The target was a FlgD/Vpr Ig-like domain-containing protein from bacteria.

Target sequence: MVHVSGGYGEEPRPGLRYLGQNSPNPFRAMTTIRYALPDARWVTLSIYDVRGALVRRLISGTVSAGAHQVMWDGRDGRGREVASGIYFYHLEAGEQSETKRMVLVR

Starting minibinder sequence: HESKFARNRKRIYKATVKFAKKNYKKYGKKGLQRAARKYVKDNYPDIFNAMSPKTFTDLVDAAIEQFLKELQ

Backbone model:
Amino acid sequence: MVHVSGGYGEEPRPGLRYLGQNSPNPFRAMTTIRYALPDARWVTLSIYDVRGALVRRLISGTVSAGAHQVMWDGRDGRGREVASGIYFYHLEAGEQSETKRMVLVR
Amino acid sequence: HESKFARNRKRIYKATVKFAKKNYKKYGKKGLQRAARKYVKDNYPDIFNAMSPKTFTDLVDAAIEQFLKELQ
């Protein structure tokens, strides 16, 4: 369940726009990536390996404003486990983008 | 269709590995990472300017780590 707290509020806000560090990190089986949007927009969230190859596209489509999370289980788009190592997740939301590093340890 | 980020990542990786192959015997890991960052920044300023300094550093440093791991 994801929503945006508009303006002045009593709840902690997830931030108007951000890409969070995955947790846990390092991870062994799965990790959660959090992000937030200031308004509804087209979003891609993609996992890349060190060589720049696409490992998995976790999100591709219109996403509402507010805080979101998605999990990655360390598998590529064909369902195969990827090797332990450094991976990068990249969020594109409109013309804005952000990238963070994560570490898979098996 | 491949994103601009994906293309730039491949370019960083290839440039970093090319530099590392010619220079790894001159440096320890951290020295090679620093030299590679300077090399890629100097020769591919379009990539350097397209991302945050932290992302740029993370990508180059990870490529060096992968290169050295594969030498073993």
């Amino acid at each position: 369940m994801v929503h945006v707290s508009g303006g002045y509020g009593e709840e902690p806000r997830p931030g108007l726009r951000y890409l969070g560090q995955n947790s846990p990190n390092p991870f062994r089986a799965m990790t959660t990536i959090r992000y937030a949007l200031p308004d509804a927009r087209w979003v891609t969230l993609s996992i890349y390996d060190v060589r720049g190859a696409l490992v998995r596209r976790l999100i591709s489509g219109t996403v509402s404003a507010g805080a979101h999370q998605v999990m990655w289980d360390g598998r590529d788009g064909r369902g195969r486990e990827v090797a332990s190592g450094i991976y990068f997740y990249h969020l594109e939301a409109g013309e804005q983008s952000e990238t963070k590093r994560m570490v898979l340890v098996r | 269709h491949e994103s601009k980020f994906a293309r730039n990542r491949k370019r960083i990786y290839k440039a970093t590995v090319k530099f590392a192959k010619k220079n790894y015997k001159k440096y320890g890991k951290k020295g090679l990472q620093r030299a590679a960052r300077k090399y890629v920044k100097d020769n591919y300023p379009d990539i350097f300017n397209a991302m945050s300094p932290k992302t740029f550093t993370d990508l180059v440093d990870a490529a060096i780590e992968q290169f050295l791991k594969e030498l073993q």

Every structure and binding outcome here was predicted from computer models, and none was measured.

For the variant with K18A and L59M, predicted binding stayed about the same. Binder position 18, in helix 1, made no lasting contact as lysine or alanine. In helix 4, methionine lay against the target's F88 just as leucine had. The binder's R9 lost a hydrogen bond to the target's D49 backbone, and its Y13 lost one to the target's R51. The starting design remained the current lead.

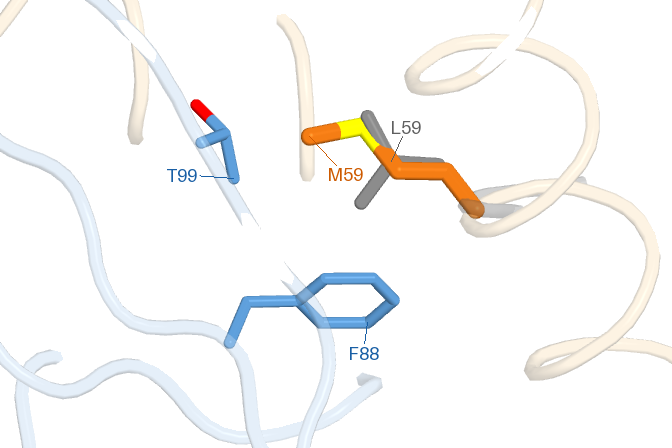
L59M near the target's F88 and T99, with the old side chain gray, the new one orange and target residues blue. Each close-up shows one of several predicted models, with close polar atoms joined by dashes; the description keeps to bonds found in a majority of the models.

With A63M and E70W, both in helix 4, the prediction moved sharply downward. Methionine pressed against the target's V50, which alanine had only grazed, but tryptophan gave up the salt bridge from E70 to the target's R51. The binder's D58 also left target F88, and its A62 left V50, so the added bulk may have disturbed how the helix sat.

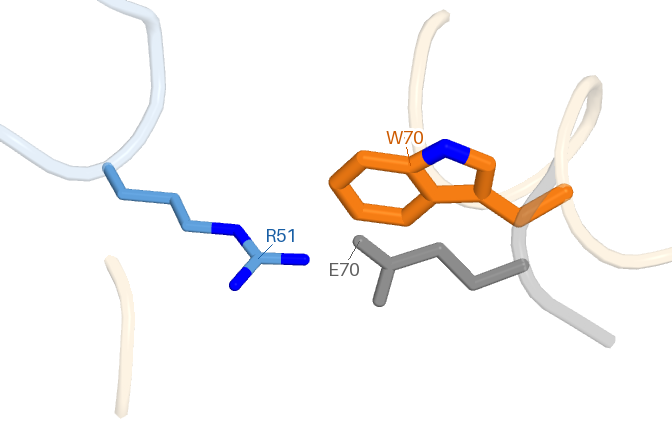
E70W beside the target's R51.

The predicted effect of A63P and Q66R was strongly detrimental. The binder's Q66 had rested on the target's V50, but this variant could not be placed reliably on the target. Proline tends to break helices, and arginine would bring positive charge near the target's R51, so either could have contributed.

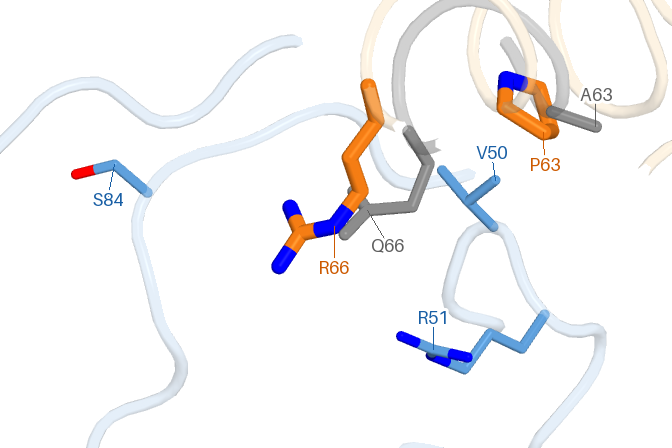
Q66R and A63P, laid onto the earlier design's pose, with the target's V50, R51 and S84.

Against the target, the form with F5L and E65I was predicted to outperform the current lead. In helix 1, leucine kept the phenylalanine's contacts with target Y48 and H90 but let go of T99. In helix 4, isoleucine settled against the target's I86, a greasy side chain that glutamate had hardly reached and that plausibly preferred a nonpolar neighbor.

Other contacts shifted too. The binder's E2 gained a hydrogen bond to target S46 and a salt bridge to target R57, its R9 traded backbone bonds at D49 and V50 for a bond to T99, and its A6 left Y48. Both swaps were carried forward.

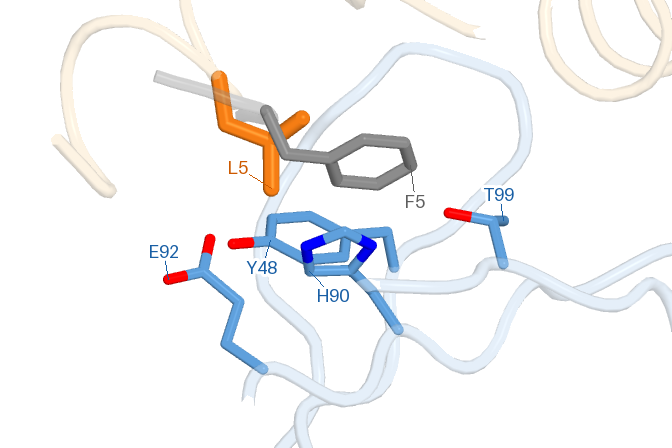
F5L among the target's Y48, H90, E92 and T99.

Following I12L and L59M, the binder was expected to bind more tightly. Position 12, in helix 1, had no steady hold on the target before or after, and position 59 still met target F88. The binder lost its E2 bond to S46, its R9 bond to T99 and its L5 contact with Y48, so the contacts did not explain the gain. Leucine generally suits helices better than isoleucine, but that was only a possible reason. This variant became the current lead.

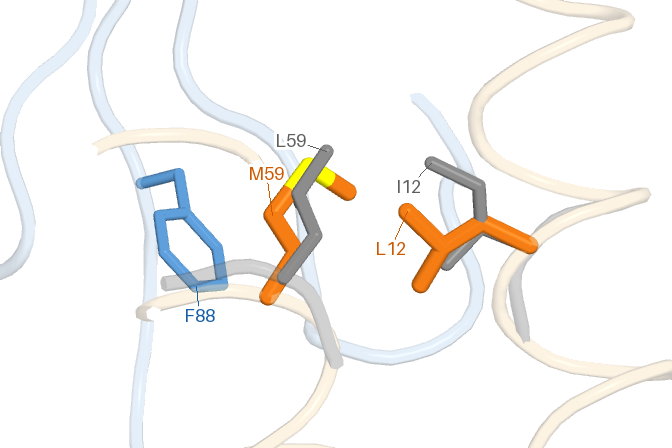
L59M and I12L, shown with the target's F88.

M59F and E70P left the binder far weaker in the prediction. Phenylalanine touched the target's T99 as well as F88, and the binder's A62 gained contact with V50. Proline, however, removed the salt bridge to target R51 and may have distorted the end of helix 4. A wider set of contacts at position 59 was not enough to carry the pair.

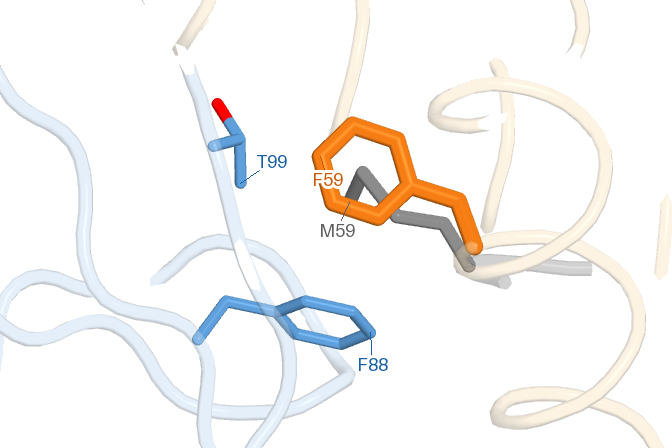
M59F beside the target's F88 and T99.

For the variant with R9E and A63P, modelled binding deteriorated greatly. The binder's R9 had lain against the target's Y48 and hydrogen-bonded to it, while A63 had just brushed V50. No dependable bound arrangement emerged afterward. Proline at 63 had now accompanied that result twice, which cast suspicion on it without clearing the charge reversal at 9.

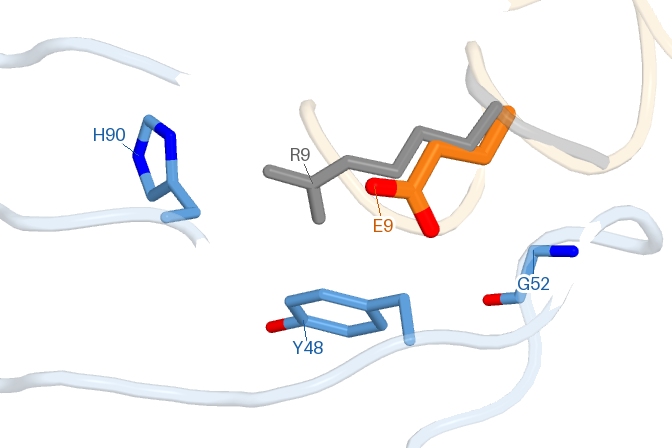
R9E, laid onto the earlier design's pose, with the target's Y48, G52 and H90.

With E2L and Y13I, the predicted direction was steeply downward. The binder's E2, in the loop before helix 1, had paired with the target's R57, and its Y13 had covered target V50 and R51. The variant's position on the target was uncertain. Leucine cannot form a salt bridge and isoleucine lacks a ring's broad face, so either loss might have mattered.

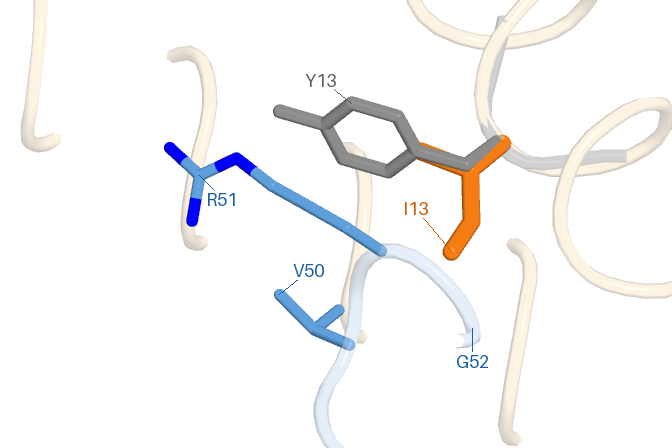
Y13I, laid onto the earlier design's pose, with the target's V50, R51 and G52.

The computed effect of R9M and Q66L was favorable. Arginine had touched and hydrogen-bonded to the target's Y48, whereas methionine stretched across Y48, G52 and F88. Leucine kept the glutamine's contact with target V50 and added R51. Nearby, the binder's S3 gained a hydrogen bond to Y48, and its L5 and A6 returned to that ring. Closer nonpolar packing may have helped, though neither swap could be credited alone. Both entered the current lead.

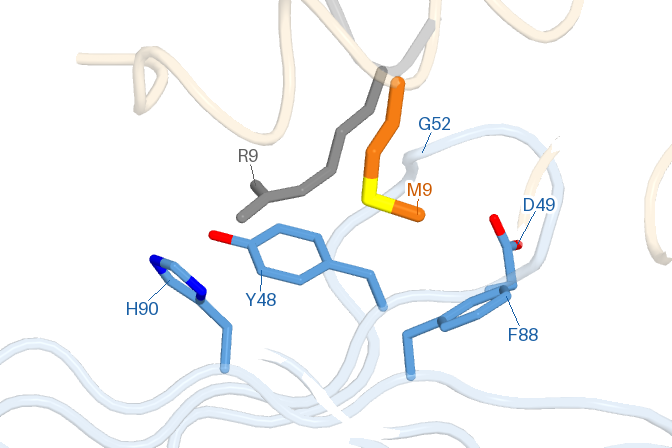
R9M among the target's Y48, D49, G52, F88 and H90.

The form with A6L and D58Y was predicted to perform far worse than the current lead. Leucine still met the target's Y48, but the bond from the binder's S3 to that residue disappeared, while its E2 picked up Y48 and R57. Tyrosine at 58 kept target R101 and lost F88, both of which aspartate had touched. One or both positions may have lacked room for a larger side chain.

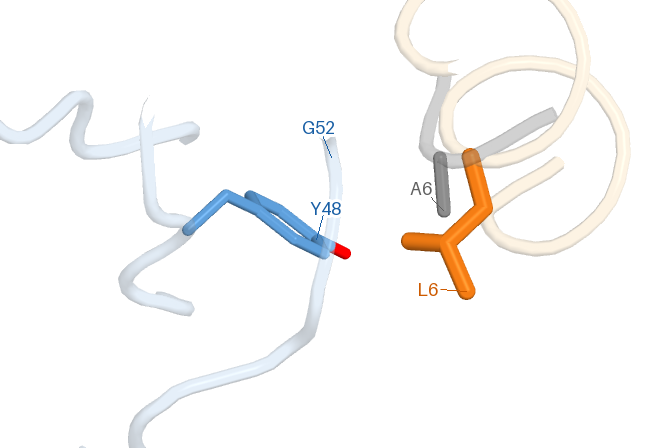
A6L beside the target's Y48 and G52.

After D58E and L66F, the binder was expected to bind about as tightly as the current lead. The longer glutamate retained target F88 and R101 and formed a salt bridge with the latter. Phenylalanine kept target R51 but lost V50, and the binder's E70 lost its salt bridge to R51. Gains and losses may have cancelled, and neither swap was kept.

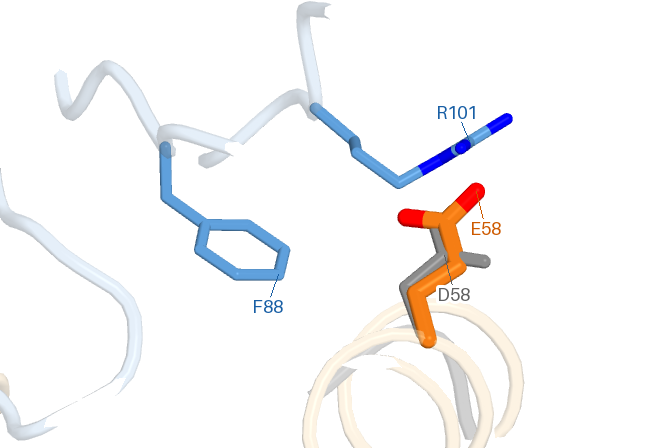
D58E beside the target's F88 and R101.

K10Q and Y13W left an about equally good binder in the prediction. Glutamine stayed against the target's G52, as lysine had, and added a hydrogen bond to its backbone. Tryptophan covered target V50 and R51 much as tyrosine did. A larger ring seemed acceptable here, but the pair offered no clear advantage.

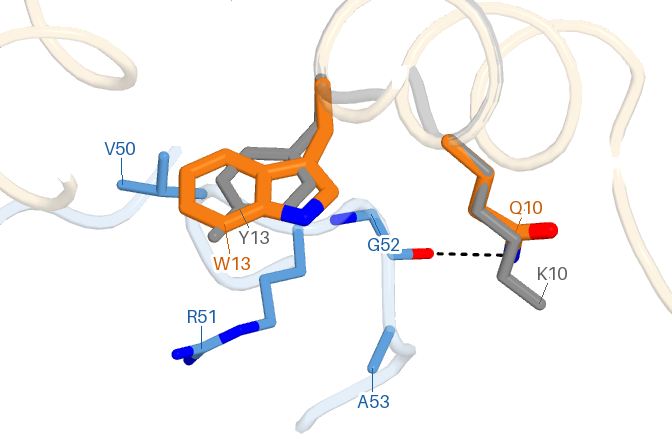
K10Q and Y13W with the target's V50, R51, G52 and A53.

For the variant with L5V and A63V, computed binding was essentially unchanged. The shorter valine at 5 still reached the target's Y48 and H90. Valine at 63 made fuller contact with target V50 than alanine had, suggesting that this position could take a modest increase in size. The current lead stood.

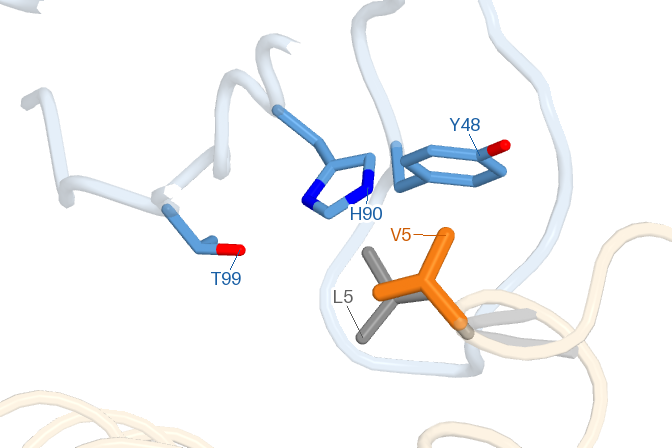
L5V near the target's Y48, H90 and T99.

With M9Q and L66E, the prediction showed no clear movement. Glutamine kept target G52 and exchanged the methionine's contacts with Y48 and F88 for hydrogen bonds to the D49 and V50 backbone. Glutamate replaced the leucine's packing against V50 and R51 with a salt bridge to R51, and the binder's D58 formed one with target R101. Polar interactions apparently could stand in for nonpolar ones here, though the swaps were not adopted.

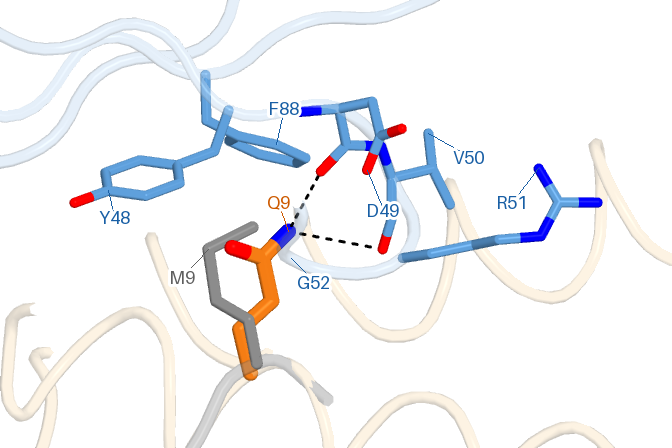
M9Q among the target's Y48, D49, V50, R51, G52 and F88.

The modelled effect of M59Y and E70F was severely detrimental. Tyrosine still met the target's F88, but the neighboring binder residue D58 lost R101. Phenylalanine at 70 dropped the salt bridge to target R51 and found no steady partner. As before, a ring at 59 arrived together with a change at 70, so their effects could not be separated.

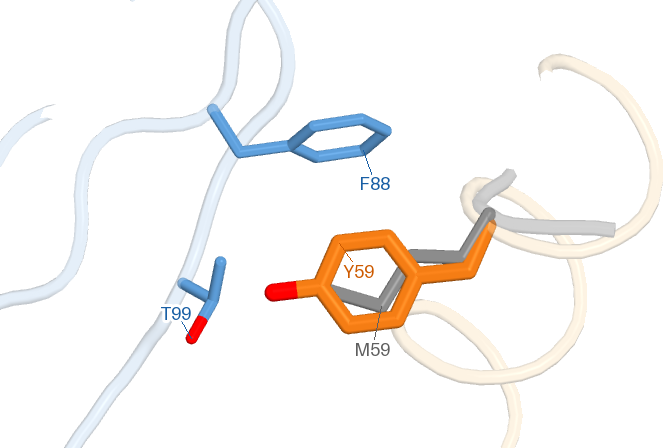
M59Y beside the target's F88 and T99.

The form with T55H and A62M was predicted to fall far below the current lead. Histidine, in helix 4, added target F88 to the threonine's contact with T99. Alanine at 62 had nestled among target V50, I86 and F88, but methionine touched only I86, and the binder's L66 lost R51. The longer side chain probably did not fit that snug site, although histidine could have shared the blame.

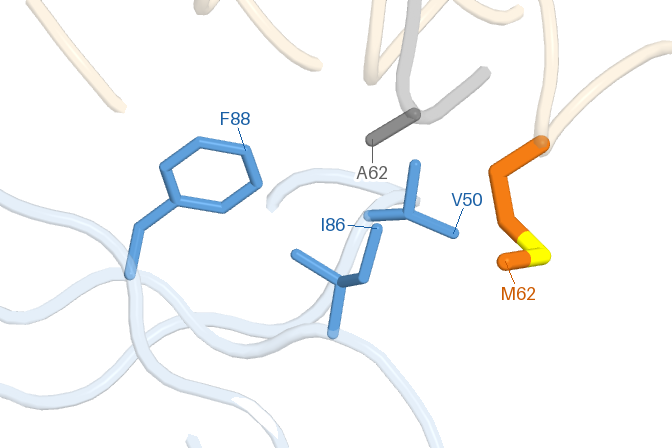
A62M among the target's V50, I86 and F88.

Following D58N and E70Q, expected binding was about level with the current lead. Asparagine preserved the contacts with target F88 and R101 and hydrogen-bonded to R101. Glutamine lost the salt bridge and only skimmed target R51. Neither negative charge appeared essential, so the earlier large drops involving position 70 probably reflected more than a missing salt bridge.

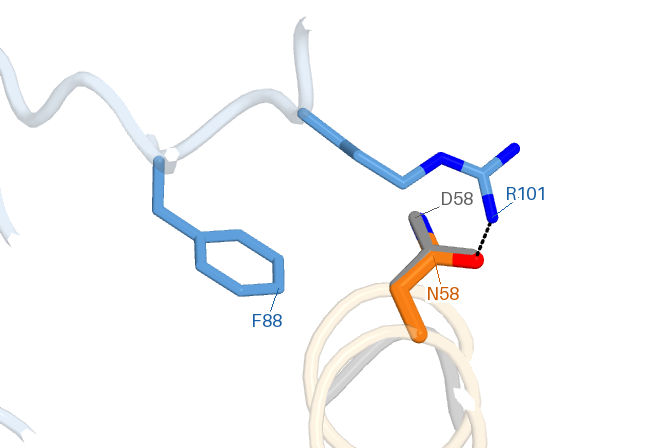
D58N beside the target's F88 and R101.

M9H and E70I left predicted binding roughly as strong as before. Histidine kept target G52 and F88 and bonded to the V50 backbone, while both it and the binder's L5 lost contact with Y48. Isoleucine at 70 hardly met target R51, again suggesting that the salt bridge there was dispensable. The current lead was retained.

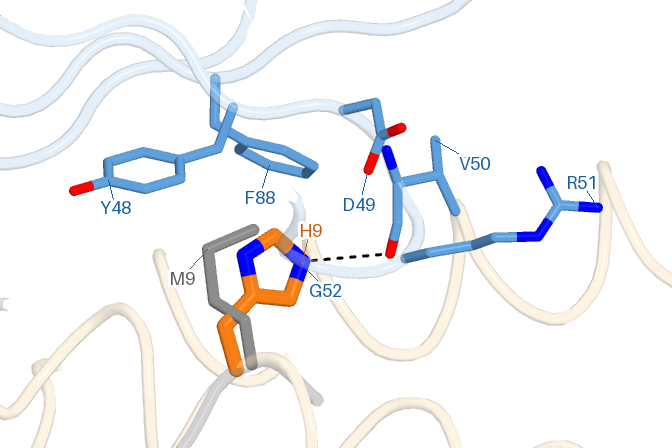
M9H among the target's Y48, D49, V50, R51, G52 and F88.

For the variant with Y13F and L66I, predicted binding remained much the same. Phenylalanine covered the target's V50 and R51 without the tyrosine's hydroxyl, implying that the ring did most of the work. Isoleucine kept V50 but lost R51, and the binder's D58 gained a salt bridge to target R101. These swaps were not taken up.

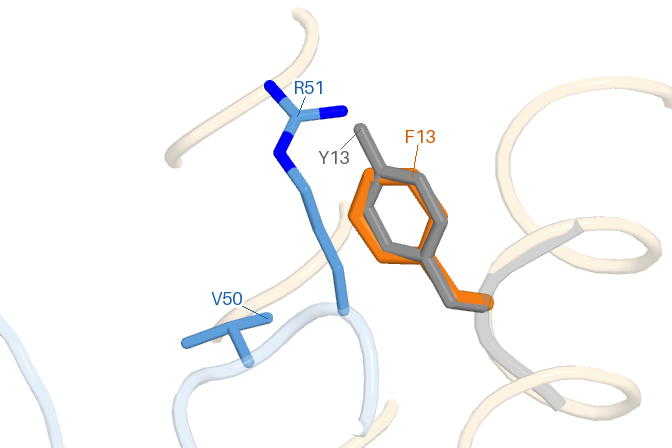
Y13F beside the target's V50 and R51.

The best design overall carried F5L, R9M, I12L, L59M, E65I and Q66L. It was predicted to bind far better than the starting design, and its interface was modelled with confidence, although neither L12 nor I65 was among its steady contacts.

Final sequence: HESKLARNMKRLYKATVKFAKKNYKKYGKKGLQRAARKYVKDNYPDIFNAMSPKTFTDMVDAAIILFLKELQ

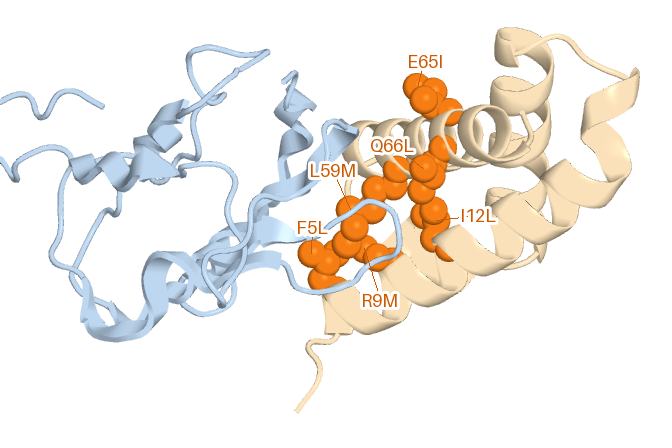
The final complex, with the target pale blue, the binder pale orange and the side chains that differ from the start as orange spheres.

The predictions favored a binder that covered the target's strand residues Y48, I86, F88 and H90 and its loop from V50 to G52. In helix 1, that meant leucine or valine at binder position 5 against Y48 and H90, alanine at 6, methionine at 9 reaching Y48, G52 and F88, and an aromatic ring at 13 over V50 and R51. Glutamine or histidine could also serve at 9, in variants where they bonded to the loop backbone.

In helix 4, the models favored threonine at 55 against the target's T99, aspartate, glutamate or asparagine at 58 facing R101, and methionine or leucine at 59 on F88. They favored a small residue at 62 among V50, I86 and F88, and alanine or valine at 63. Leucine at 66 covered V50 and R51, with phenylalanine, isoleucine and glutamate tolerated, while the salt bridge from 70 appeared optional.

The predictions argued against proline in helix 4, extra bulk at 6, 55 or 62, methionine at 63, rings at 58, 59 or 70, and loss of the ring at 13. Since every swap came with a partner, these were warnings drawn from pairs, and no single residue was shown to be responsible.